# Designing a minibinder against thiamine diphosphokinase

Target, thiamine diphosphokinase from Eubacteriales: MKAVVVGSGDPVGPELLKERCLDADIIIAADGGGLYLYEAGIVPDVLIGDFDSIPSDVLDFFRSQKKVAICSFSREKDFTDMELAVEMAVSRGADEVCILSATGTRLDHSAGNILLLYSLLQKGIRGWVEDANNRVYLTQGRMELKRLDNWKVSLIAISPEVNGVTTSGLQYPLMNDTLVLGSCRGVSNEFASDTAVISVEKGLLMVILSRG
Binder, the 93-residue starting design: NDDDEFEFSASLPGNYVIFEDEDKKNGPYMKIEKLLDDEEVEEFEKLDKKEYFFKFMDKYFGGFDKDFKIFEKYFEKFKKYLGYEDYLKKYKK

Predicted complex (target, then binder):
């Protein structure tokens, strides 16, 4: 069960948006993410938010679609629209969650949205944040990456220490190494094989694929 | 005295169902909206509206049995008030 969650951050562009939505079993829009889907001609399964920034004719269009359930929240201060959308994907039985338009100029929202990947990780759900130039993952164990030509692989400690970091298929391999919070060691690594494997014995590691 | 109960409203303007928290309009609230087909409208009109809401949540949102902690804020009192355990025995067993 594959879910795509579309937030109100910077648009990821129509090509990526359509590609991920075509592959998805469930499409969920958080707030202004509904406008991105509308402009691309894509109808979500669920639209969640307060909808202050969505034009009323767009909202009325989604209301007229049999597929769409609309969840409106007002004066909710304990949870963000993105949090609600990710929890909805989990409730609908997703075992894979792709989060689009989760980042932008507001760093508080961007950081919070990336860190929602931790809630997915704790439930054993494969999750990542994506745009045209980035894929962001969290791991506390083993993960595999398929090579993307001209993309870098960065390993970033999110816990004070990340112990037993071992990699294969990367240009600058790690072997039972420790990465520490606040260090840039592990940033801008490269693929050396068609498949890279990263494993962690203890701690929380952020893995970012990036280009440009 | 503890007036924290979920106040439930269910209405059907045309074929469009609205579930809405009527209590504490100055505080946090939620609303759920969905277009229904004719069969679903007929079911809404036949069932107890509280029972319909549980079936609706099962069908469109994965139900209340999931670890959906964020929605539990709004539905925990509703579950208790509406006899959710009795609903589970009737429709989930």
């Amino acid at each position: 069960m594959k879910a795509v969650v579309v937030g109100s951050g910077d648009p990821v562009g129509p090509e990526l948006l359509k590609e991920r939505c075509l592959d998805a079993d469930i499409i969920i829009a958080a707030d202004g993410g509904g406008l991105y889907l509308y402009e691309a001609g894509i109808v979500p399964d669920v639209l969640i938010g307060d909808f202050d920034s969505i034009p009323s004719d767009v909202l009325d269009f989604f209301r007229s679609q049999k597929k769409v359930a609309i969840c409106s929240f007002s004066r909710e201060k304990d949870f963000t629209d993105m949090e609600l959308a990710v929890e909805m994907a989990v409730s609908r039985g997703a075992d894979e969650v792709c989060i689009l338009s989760a980042t932008g100029t507001r760093l508080d929202h961007s950081a919070g949205n990336i860190l929602l990947l931790y809630s997915l990780l704790q439930k054993g759900i494969r999750g990542w944040v994506e745009d045209a130039n980035n894929r962001v993952y969290l791991t506390q164990g083993r993960m595999e990456l398929k090579r993307l030509d001209n993309w870098k692989v960065s390993l970033i400690a999110i816990s004070p220490e990340v112990n037993g970091v071992t990699t294969s298929g990367l240009q600058y391999p790690l072997m039972n190494d420790t990465l520490v919070l606040g260090s840039c060691r592990g940033v801008s690594n490269e693929f050396a094989s068609d498949t890279a494997v990263i494993s962690v014995e203890k701690g929380l590691l952020m893995v970012i694929l990036s280009r440009g | 005295n503890d007036d924290d109960e979920f106040e439930f409203s269910a209405s059907l303007p045309g074929n469009y169902v609205i579930f809405e928290d009527e209590d504490k309009k100055n505080g946090p609230y939620m609303k759920i909206e969905k277009l229904l087909d004719d069969e679903e409208v007929e079911e809404f009109e036949k069932l107890d509206k509280k029972e319909y809401f549980f079936k609706f949540m099962d069908k469109y949102f994965g139900g209340f049995d999931k670890d959906f902690k964020i929605f539990e804020k709004y539905f925990e009192k509703f579950k208790k008030y509406l006899g959710y355990e009795d609903y589970l025995k009737k429709y989930k067993k």

## The site and the starting design

Let us begin with the surface. The target is an enzyme that makes thiamine diphosphate, the active form of vitamin B1. The binder faces one of its strands, residues 69 to 74, with a helix running from about Glu83 to Arg92 on one side and Arg63, Ser64 and the loop at Gln65 to Val68 on the other. So the site offers a greasy middle (Ala69, Cys71, Phe73, Leu84, Met88), a basic edge (Arg63, Lys66) and an acidic patch (Glu76, Asp78, Glu83, Glu87).

The binder's strand 3 lies along the target's strand, and the two backbones hydrogen-bond to each other. Its helix 3 and the loops on either side cover the target's helix. One caution holds throughout: every structure here, and every effect on binding, comes out of a prediction model, and none has been measured at the bench.

## The loops and helix 3

Consider D37Q+G62T. Asp37, in a loop after strand 3, rests against the target's Lys66. Gly62, in the loop before helix 3, only grazes the target's Ser91 and Arg92. Say whether D37Q+G62T raises binding.

Prediction: It doesn't; binding is flat. Gln37 still rests against the target's Lys66, and Thr62 touches no more than glycine did. Asp37 could offer the lysine an opposite charge, but giving that up appears to cost little at this edge. The best design so far stays as it is.

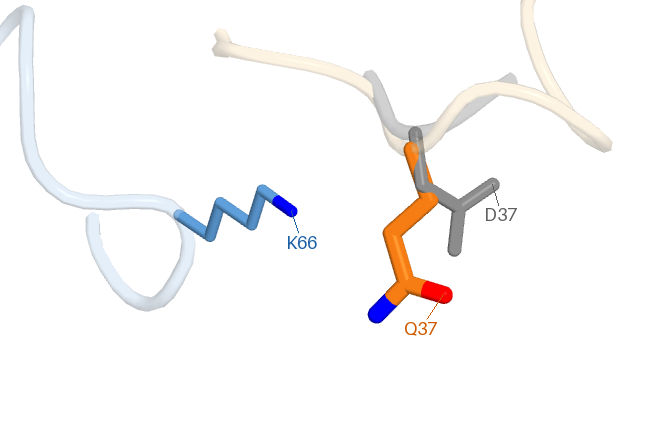
The D37Q replacement beside the target's Lys66, with the old side chain in gray, the new one in orange and the target's residue in blue. Only one of the repeated predictions is pictured each time, with dashes for its possible hydrogen bonds; only those that persist from model to model count as bonds in the text.

Next, helix 3. Ile70 sits against the target's Phe79, Glu83, Leu84 and Glu87. Explain what I70M does to the binding of the binder.

Prediction: It leaves binding essentially unchanged. Met70 keeps Phe79, Glu83 and Glu87 but lets go of Leu84, which the binder's Phe71 now reaches. The likely reason is that one flexible greasy side chain has taken the place of another of similar size. The mutant is not carried forward.

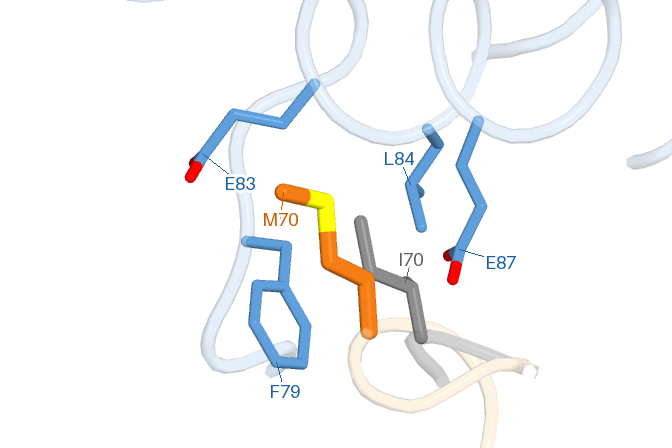
The I70M replacement, drawn with the target's Phe79, Glu83, Leu84 and Glu87.

On the same helix, the binder's own Lys66 leans on the target's Ser91. True or false: K66M strengthens binding to the target.

Prediction: False; binding is about the same. Met66 merely brushes Ser91. The lysine's contact was with a single small polar residue, so there was probably little to lose. The best design so far is still the starting one.

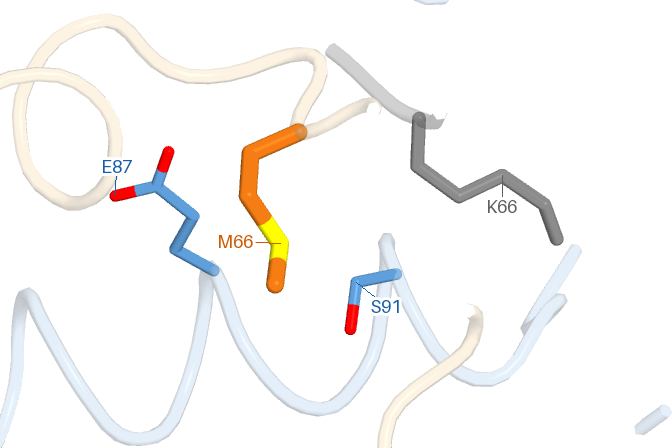
The K66M replacement, drawn with the target's Glu87 and Ser91.

## The middle of strand 3 and its neighbours

Now the strand itself, and I32V+E33K. Ile32 nestles against the target's Cys71. Glu33 forms a salt bridge with the target's Arg63, while its backbone hydrogen-bonds to the backbone of Ile70. Would one anticipate the I32V+E33K mutant to bind the target less well than the best design so far?

Prediction: Yes, much weaker binding is anticipated. Val32 still meets Cys71, and the backbone pairing at 33 survives, but Lys33 now puts a positive charge near Arg63. That repulsion is the natural suspect, although this mutant cannot separate the two replacements. It is set aside.

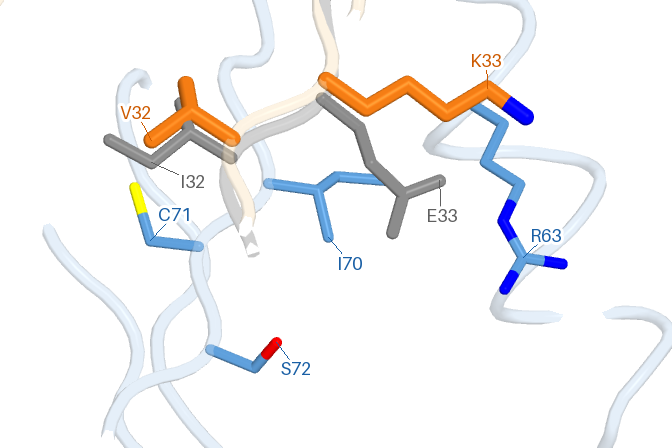
The E33K and I32V replacements, drawn with the target's Arg63, Ile70, Cys71 and Ser72.

What of Y16R+F61M? Tyr16, on strand 2, lies against the target's Arg63. Phe61, in the loop before helix 3, covers Ala69, Cys71 and Met88, and its backbone hydrogen-bonds to Ser91. Say whether Y16R+F61M raises binding.

Prediction: It does. Arg16 stays against Arg63 and adds a side-chain hydrogen bond to that residue's backbone, which may offset the closeness of two positive charges. Met61 gives up Ala69 but keeps Cys71, Met88 and the backbone bond. Which replacement helps is not resolved. This mutant becomes the best design so far.

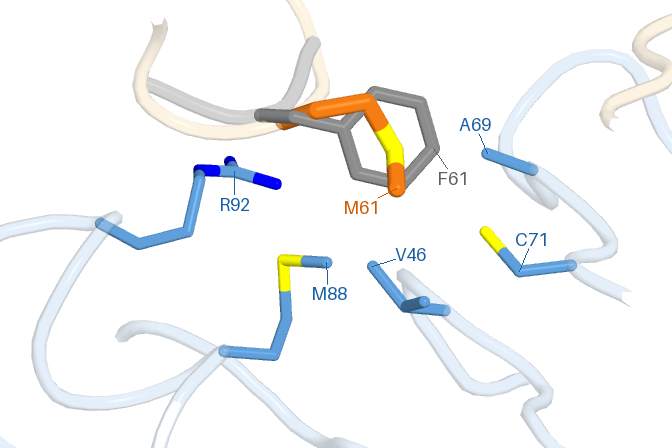
The F61M replacement, drawn with the target's Val46, Ala69, Cys71, Met88 and Arg92.

Return to position 32, where Ile32 still sits against the target's Cys71. This time one replacement stands alone. Explain what I32D does to the binding of the binder.

Prediction: It impairs binding severely. The model no longer settles on a reliable placement for the binder, so there are no new contacts to read. A charged aspartate is a poor match for the greasy neighbourhood that isoleucine filled, which is the probable reason. The best design so far is kept.

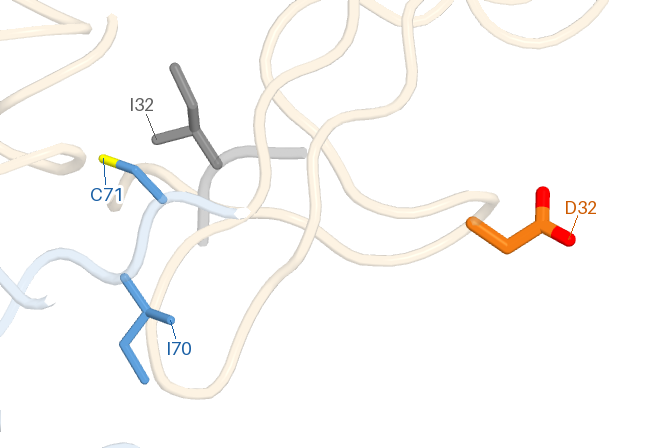
The I32D mutant laid onto the earlier design's pose, drawn with the target's Ile70 and Cys71.

Take D23A+E33M. Asp23, on strand 2, makes a backbone hydrogen bond to the target's Arg75. Glu33 has its salt bridge with Arg63, its backbone pairing with Ile70, and packing against both. True or false: D23A+E33M strengthens binding to the target.

Prediction: False; binding gets far weaker, and again the binder's position cannot be trusted. Methionine has no charge to offer Arg63, which may well be the trouble, but D23A came along with it and the blame cannot be divided. Nothing is carried forward.

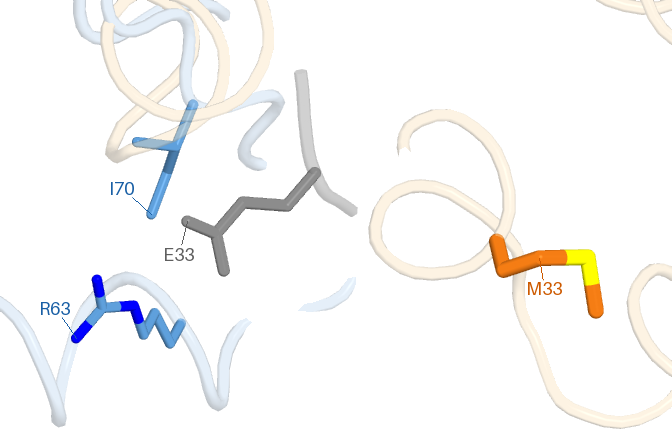
The E33M replacement, with the mutant laid onto the earlier design's pose and the target's Arg63 and Ile70 drawn.

Position 33 comes up once more, in E33L+F71V. Glu33 holds the same salt bridge and pairing as before, and Phe71, in the loop after helix 3, covers the target's Phe73, Leu84, Glu87 and Met88. Would one anticipate the E33L+F71V mutant to bind the target less well than the best design so far?

Prediction: Yes, far weaker binding is anticipated, with no dependable pose. Leucine cannot answer Arg63's charge, and valine is much smaller than phenylalanine. Either could be at fault, and the mutant does not say which. The best design so far stands.

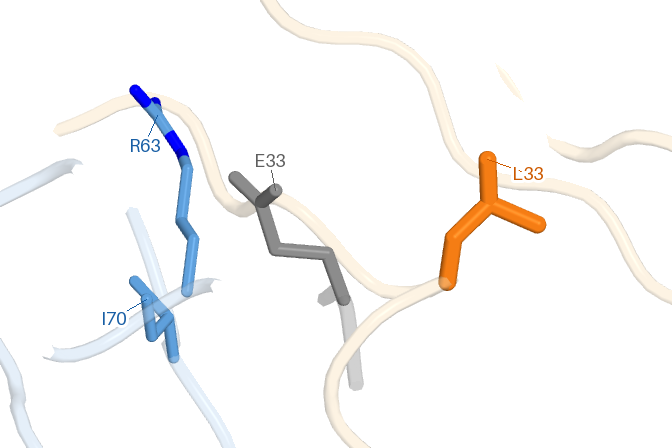
The E33L replacement, with the mutant laid onto the earlier design's pose and the target's Arg63 and Ile70 drawn.

## From helix 2 to helix 3

In Y60D+K69N, both old residues touch the target through their backbones: Tyr60, at helix 2, hydrogen-bonds to Arg92, and Lys69, on helix 3, to Glu87. Say whether Y60D+K69N raises binding.

Prediction: It doesn't; binding is roughly flat. Asp60 keeps the backbone bond to Arg92, while Asn69 loses steady contact. A bond made by the backbone need not depend on the side chain, which fits the result at position 60. The mutant is not adopted.

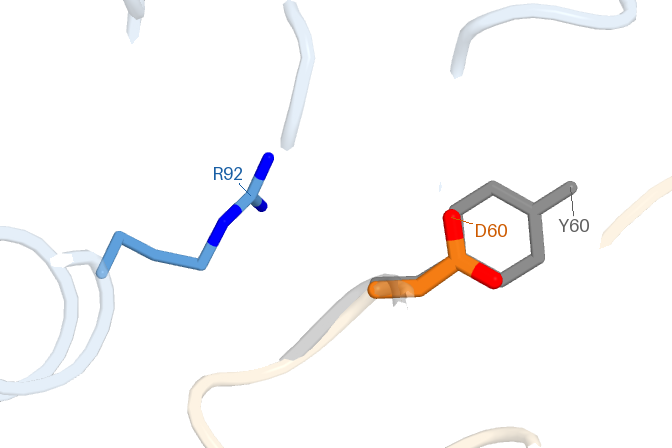
The Y60D replacement, drawn with the target's Arg92.

Four replacements now arrive together: R16T+P28L+L35F+M61Y. Arg16 holds the target's Arg63. Pro28, at the start of strand 3, grazes Ser74 and Glu76. Leu35, at the strand's far end, packs against Ser64, Gln65 and the target's Lys66. Met61 covers Cys71 and Met88. Explain what R16T+P28L+L35F+M61Y does to the binding of the binder.

Prediction: It impairs binding badly. Thr16 scarcely reaches Arg63, Leu28 has no steady contact, and Phe35 loses Gln65. Tyr61, however, gains Val46 and Ala69. The shorter threonine probably explains the lost hold on Arg63, but the contacts do not account for so large a drop. The best design so far is unchanged.

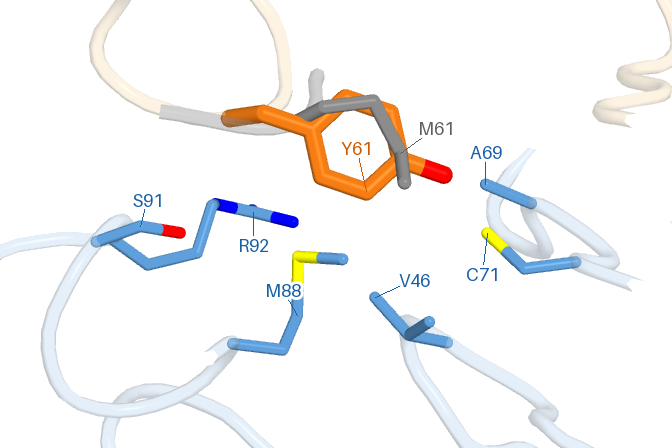
The M61Y replacement, drawn with the target's Val46, Ala69, Cys71, Met88, Ser91 and Arg92.

Further along helix 3, Asp67 barely meets the target's Glu87. True or false: D67F strengthens binding to the target.

Prediction: True, binding improves. Phe67 packs against Met88. An acidic residue beside an acidic glutamate has given way to a large greasy ring on a greasy neighbour, and that is the likely reason. With a single replacement, the gain belongs to this position. D67F joins Y16R+F61M in the best design so far.

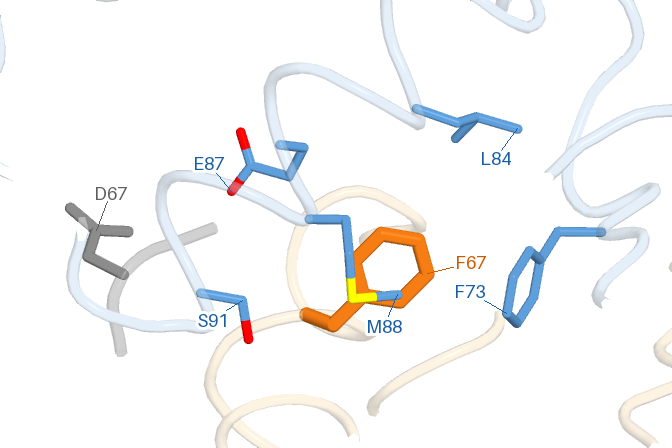
The D67F replacement, with the old binder laid onto the new pose and the target's Phe73, Leu84, Glu87, Met88 and Ser91 drawn.

## The start of strand 3

Look at D21L+N26S+P28F+Y29R. Asp21, on strand 2, and Asn26, in the following loop, have no steady contact with the target. Pro28 just grazes Ser74 and Arg75. Tyr29 pairs with Ser74, backbone to backbone. Would one anticipate the D21L+N26S+P28F+Y29R mutant to bind the target less well than the best design so far?

Prediction: No; one would anticipate better binding. Yet Leu21 and Ser26 still touch nothing steadily, Phe28 only skims Phe73 and Ser74, and Arg29 keeps the same backbone pairing. The contacts do not explain the gain, and no one replacement can claim it. All four are carried forward in the new best design so far.

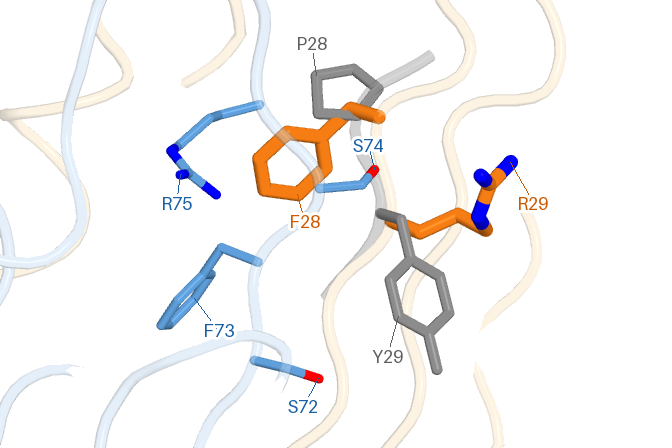
The Y29R and P28F replacements, drawn with the target's Ser72, Phe73, Ser74 and Arg75.

Is the new arginine needed? In R29N+Y74E, Arg29 contributes its backbone pairing with Ser74, and Tyr74, in the loop after helix 3, lightly touches Glu76. Say whether R29N+Y74E raises binding.

Prediction: It doesn't; binding is about level. Asn29 keeps the pairing with Ser74, and Glu74 has no steady contact. At 29 the backbone seems to do the work at the interface, so a change of side chain there may matter little. The best design so far does not move.

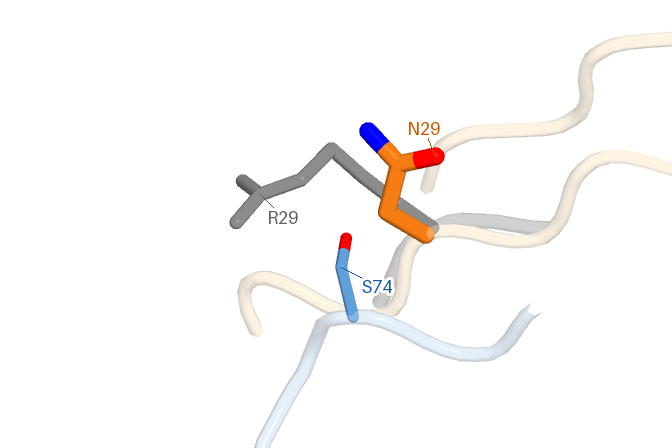
The R29N replacement, drawn with the target's Ser74.

## The far end of strand 3 and the helix side

L35E+M61F+I70K+E72D spans the whole interface. Leu35 packs on the target's Ser64 and Lys66; Met61 on Cys71 and Met88; Ile70 on Phe79, Leu84 and Glu87. Glu72, in a loop, has no steady contact. Explain what L35E+M61F+I70K+E72D does to the binding of the binder.

Prediction: It weakens binding. Glu35 keeps the target's Lys66 but loses Ser64, Phe61 regains Ala69, Lys70 forms salt bridges with Glu83 and Glu87 but leaves Leu84, and Asp72 touches nothing. New salt bridges evidently do not rescue the mutant; perhaps lost greasy contact costs more. The four cannot be told apart, and the best design so far remains.

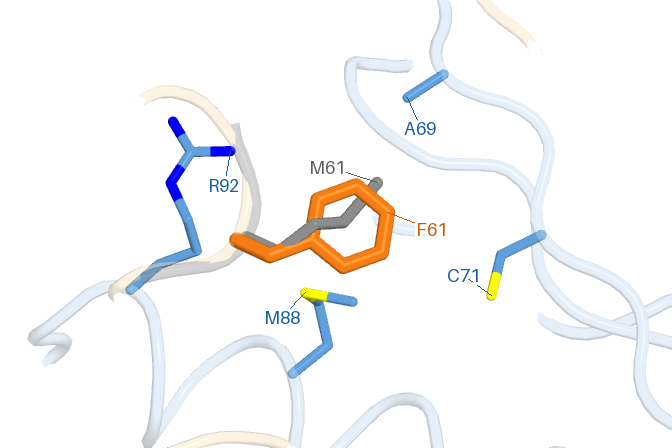
The M61F replacement, drawn with the target's Ala69, Cys71, Met88 and Arg92.

Then R29K+K34N. Arg29 has its backbone pairing with Ser74. Lys34, on strand 3, packs on Ala69, and its side chain hydrogen-bonds to the backbone of the target's Lys66. True or false: R29K+K34N strengthens binding to the target.

Prediction: False; binding gets weaker. Lys29 keeps the pairing. Asn34 bonds to the backbone of Val68 instead and packs on Lys67 and Ala69. Asparagine is shorter, which may be why the bond at Lys66 is gone. Suspicion falls on 34, without proof. The mutant is dropped.

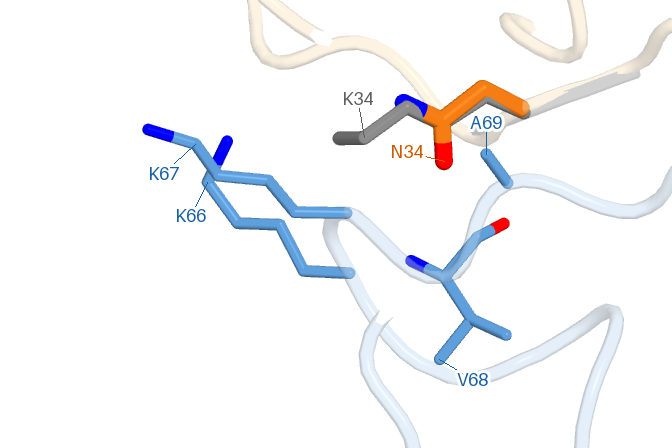
The K34N replacement, drawn with the target's Lys66, Lys67, Val68 and Ala69.

## Position 67 on helix 3

In E51D+F67Y, Glu51, on helix 2, has no steady contact, whereas Phe67 now packs on the target's Phe73, Glu87, Met88 and Ser91. Would one anticipate the E51D+F67Y mutant to bind the target less well than the best design so far?

Prediction: No, comparable binding is anticipated. Asp51 is as idle as Glu51. Tyr67 keeps all of phenylalanine's packing and adds a side-chain hydrogen bond to the backbone of Leu84, as well as a backbone bond to Ser91. Both side chains are aromatic, which probably explains the similarity. The best design so far keeps Phe67.

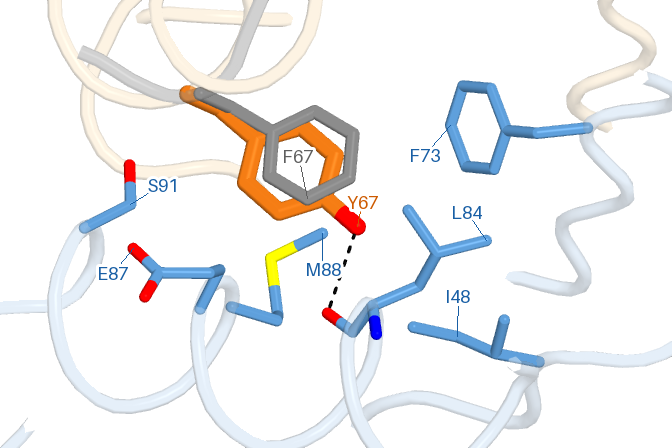
The F67Y replacement, drawn with the target's Ile48, Phe73, Leu84, Glu87, Met88 and Ser91.

Finally, put the original residue back. Phe67 has the same broad packing as before. Say whether F67D raises binding.

Prediction: It doesn't; it lowers it. Asp67 only brushes Glu87 and Lys123, and the binder's Ile70 loses Leu84. A small acidic side chain cannot replace the ring's greasy contact, and it sits near another acid. The best design so far is therefore still the D21L+N26S+P28F+Y29R mutant, which also carries Y16R, F61M and D67F. It is the overall best, with predicted binding far better than the start's.

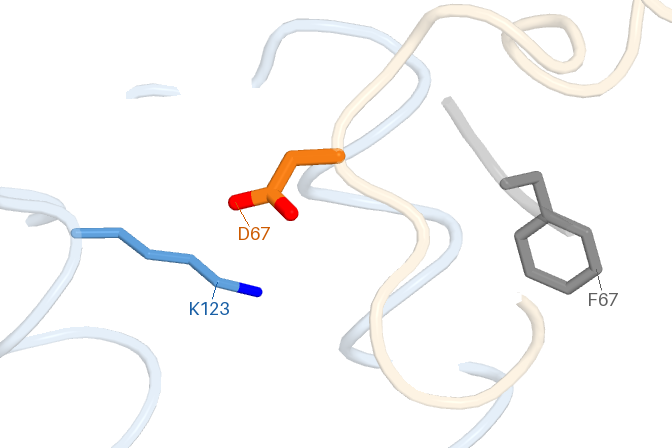
The F67D replacement, with the old binder laid onto the new pose and the target's Lys123 drawn.

Binder, the final design: NDDDEFEFSASLPGNRVIFELEDKKSGFRMKIEKLLDDEEVEEFEKLDKKEYFFKFMDKYMGGFDKFFKIFEKYFEKFKKYLGYEDYLKKYKK

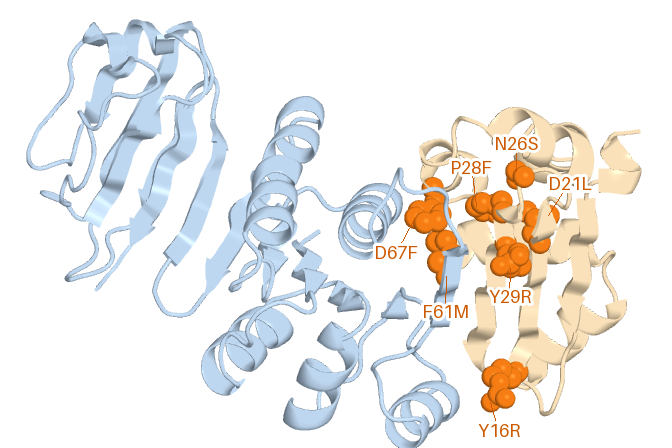
The whole final complex, with the target in pale blue, the binder in pale orange and the side chains that differ from the start shown as orange spheres.

## What this target wants from a binder

What do the predictions favor? First, an aromatic residue at 67, against Phe73 and Met88. This is the clearest lesson: phenylalanine helps, tyrosine in a pair holds level, and aspartate loses the gain.

Second, a greasy residue at 32 against Cys71, since aspartate alone is ruinous there. Third, glutamate at 33, facing Arg63. Lysine, methionine and leucine all accompany severe losses, though never alone.

Other preferences are softer. Position 70 accepts isoleucine or methionine, while lysine appears only in a weakened group. Leucine at 35 and lysine at 34 look worth keeping, on similarly mixed evidence. Arginine at 16 and methionine at 61 arrive together in an improved mutant, so their shares are unknown. Position 29 serves through its backbone and seems to tolerate several side chains.

What should be avoided? Chiefly, an acid in the greasy middle or beside the target's Glu87, and the loss of the negative charge that faces Arg63. And a new contact, even a salt bridge, is no guarantee of stronger predicted binding.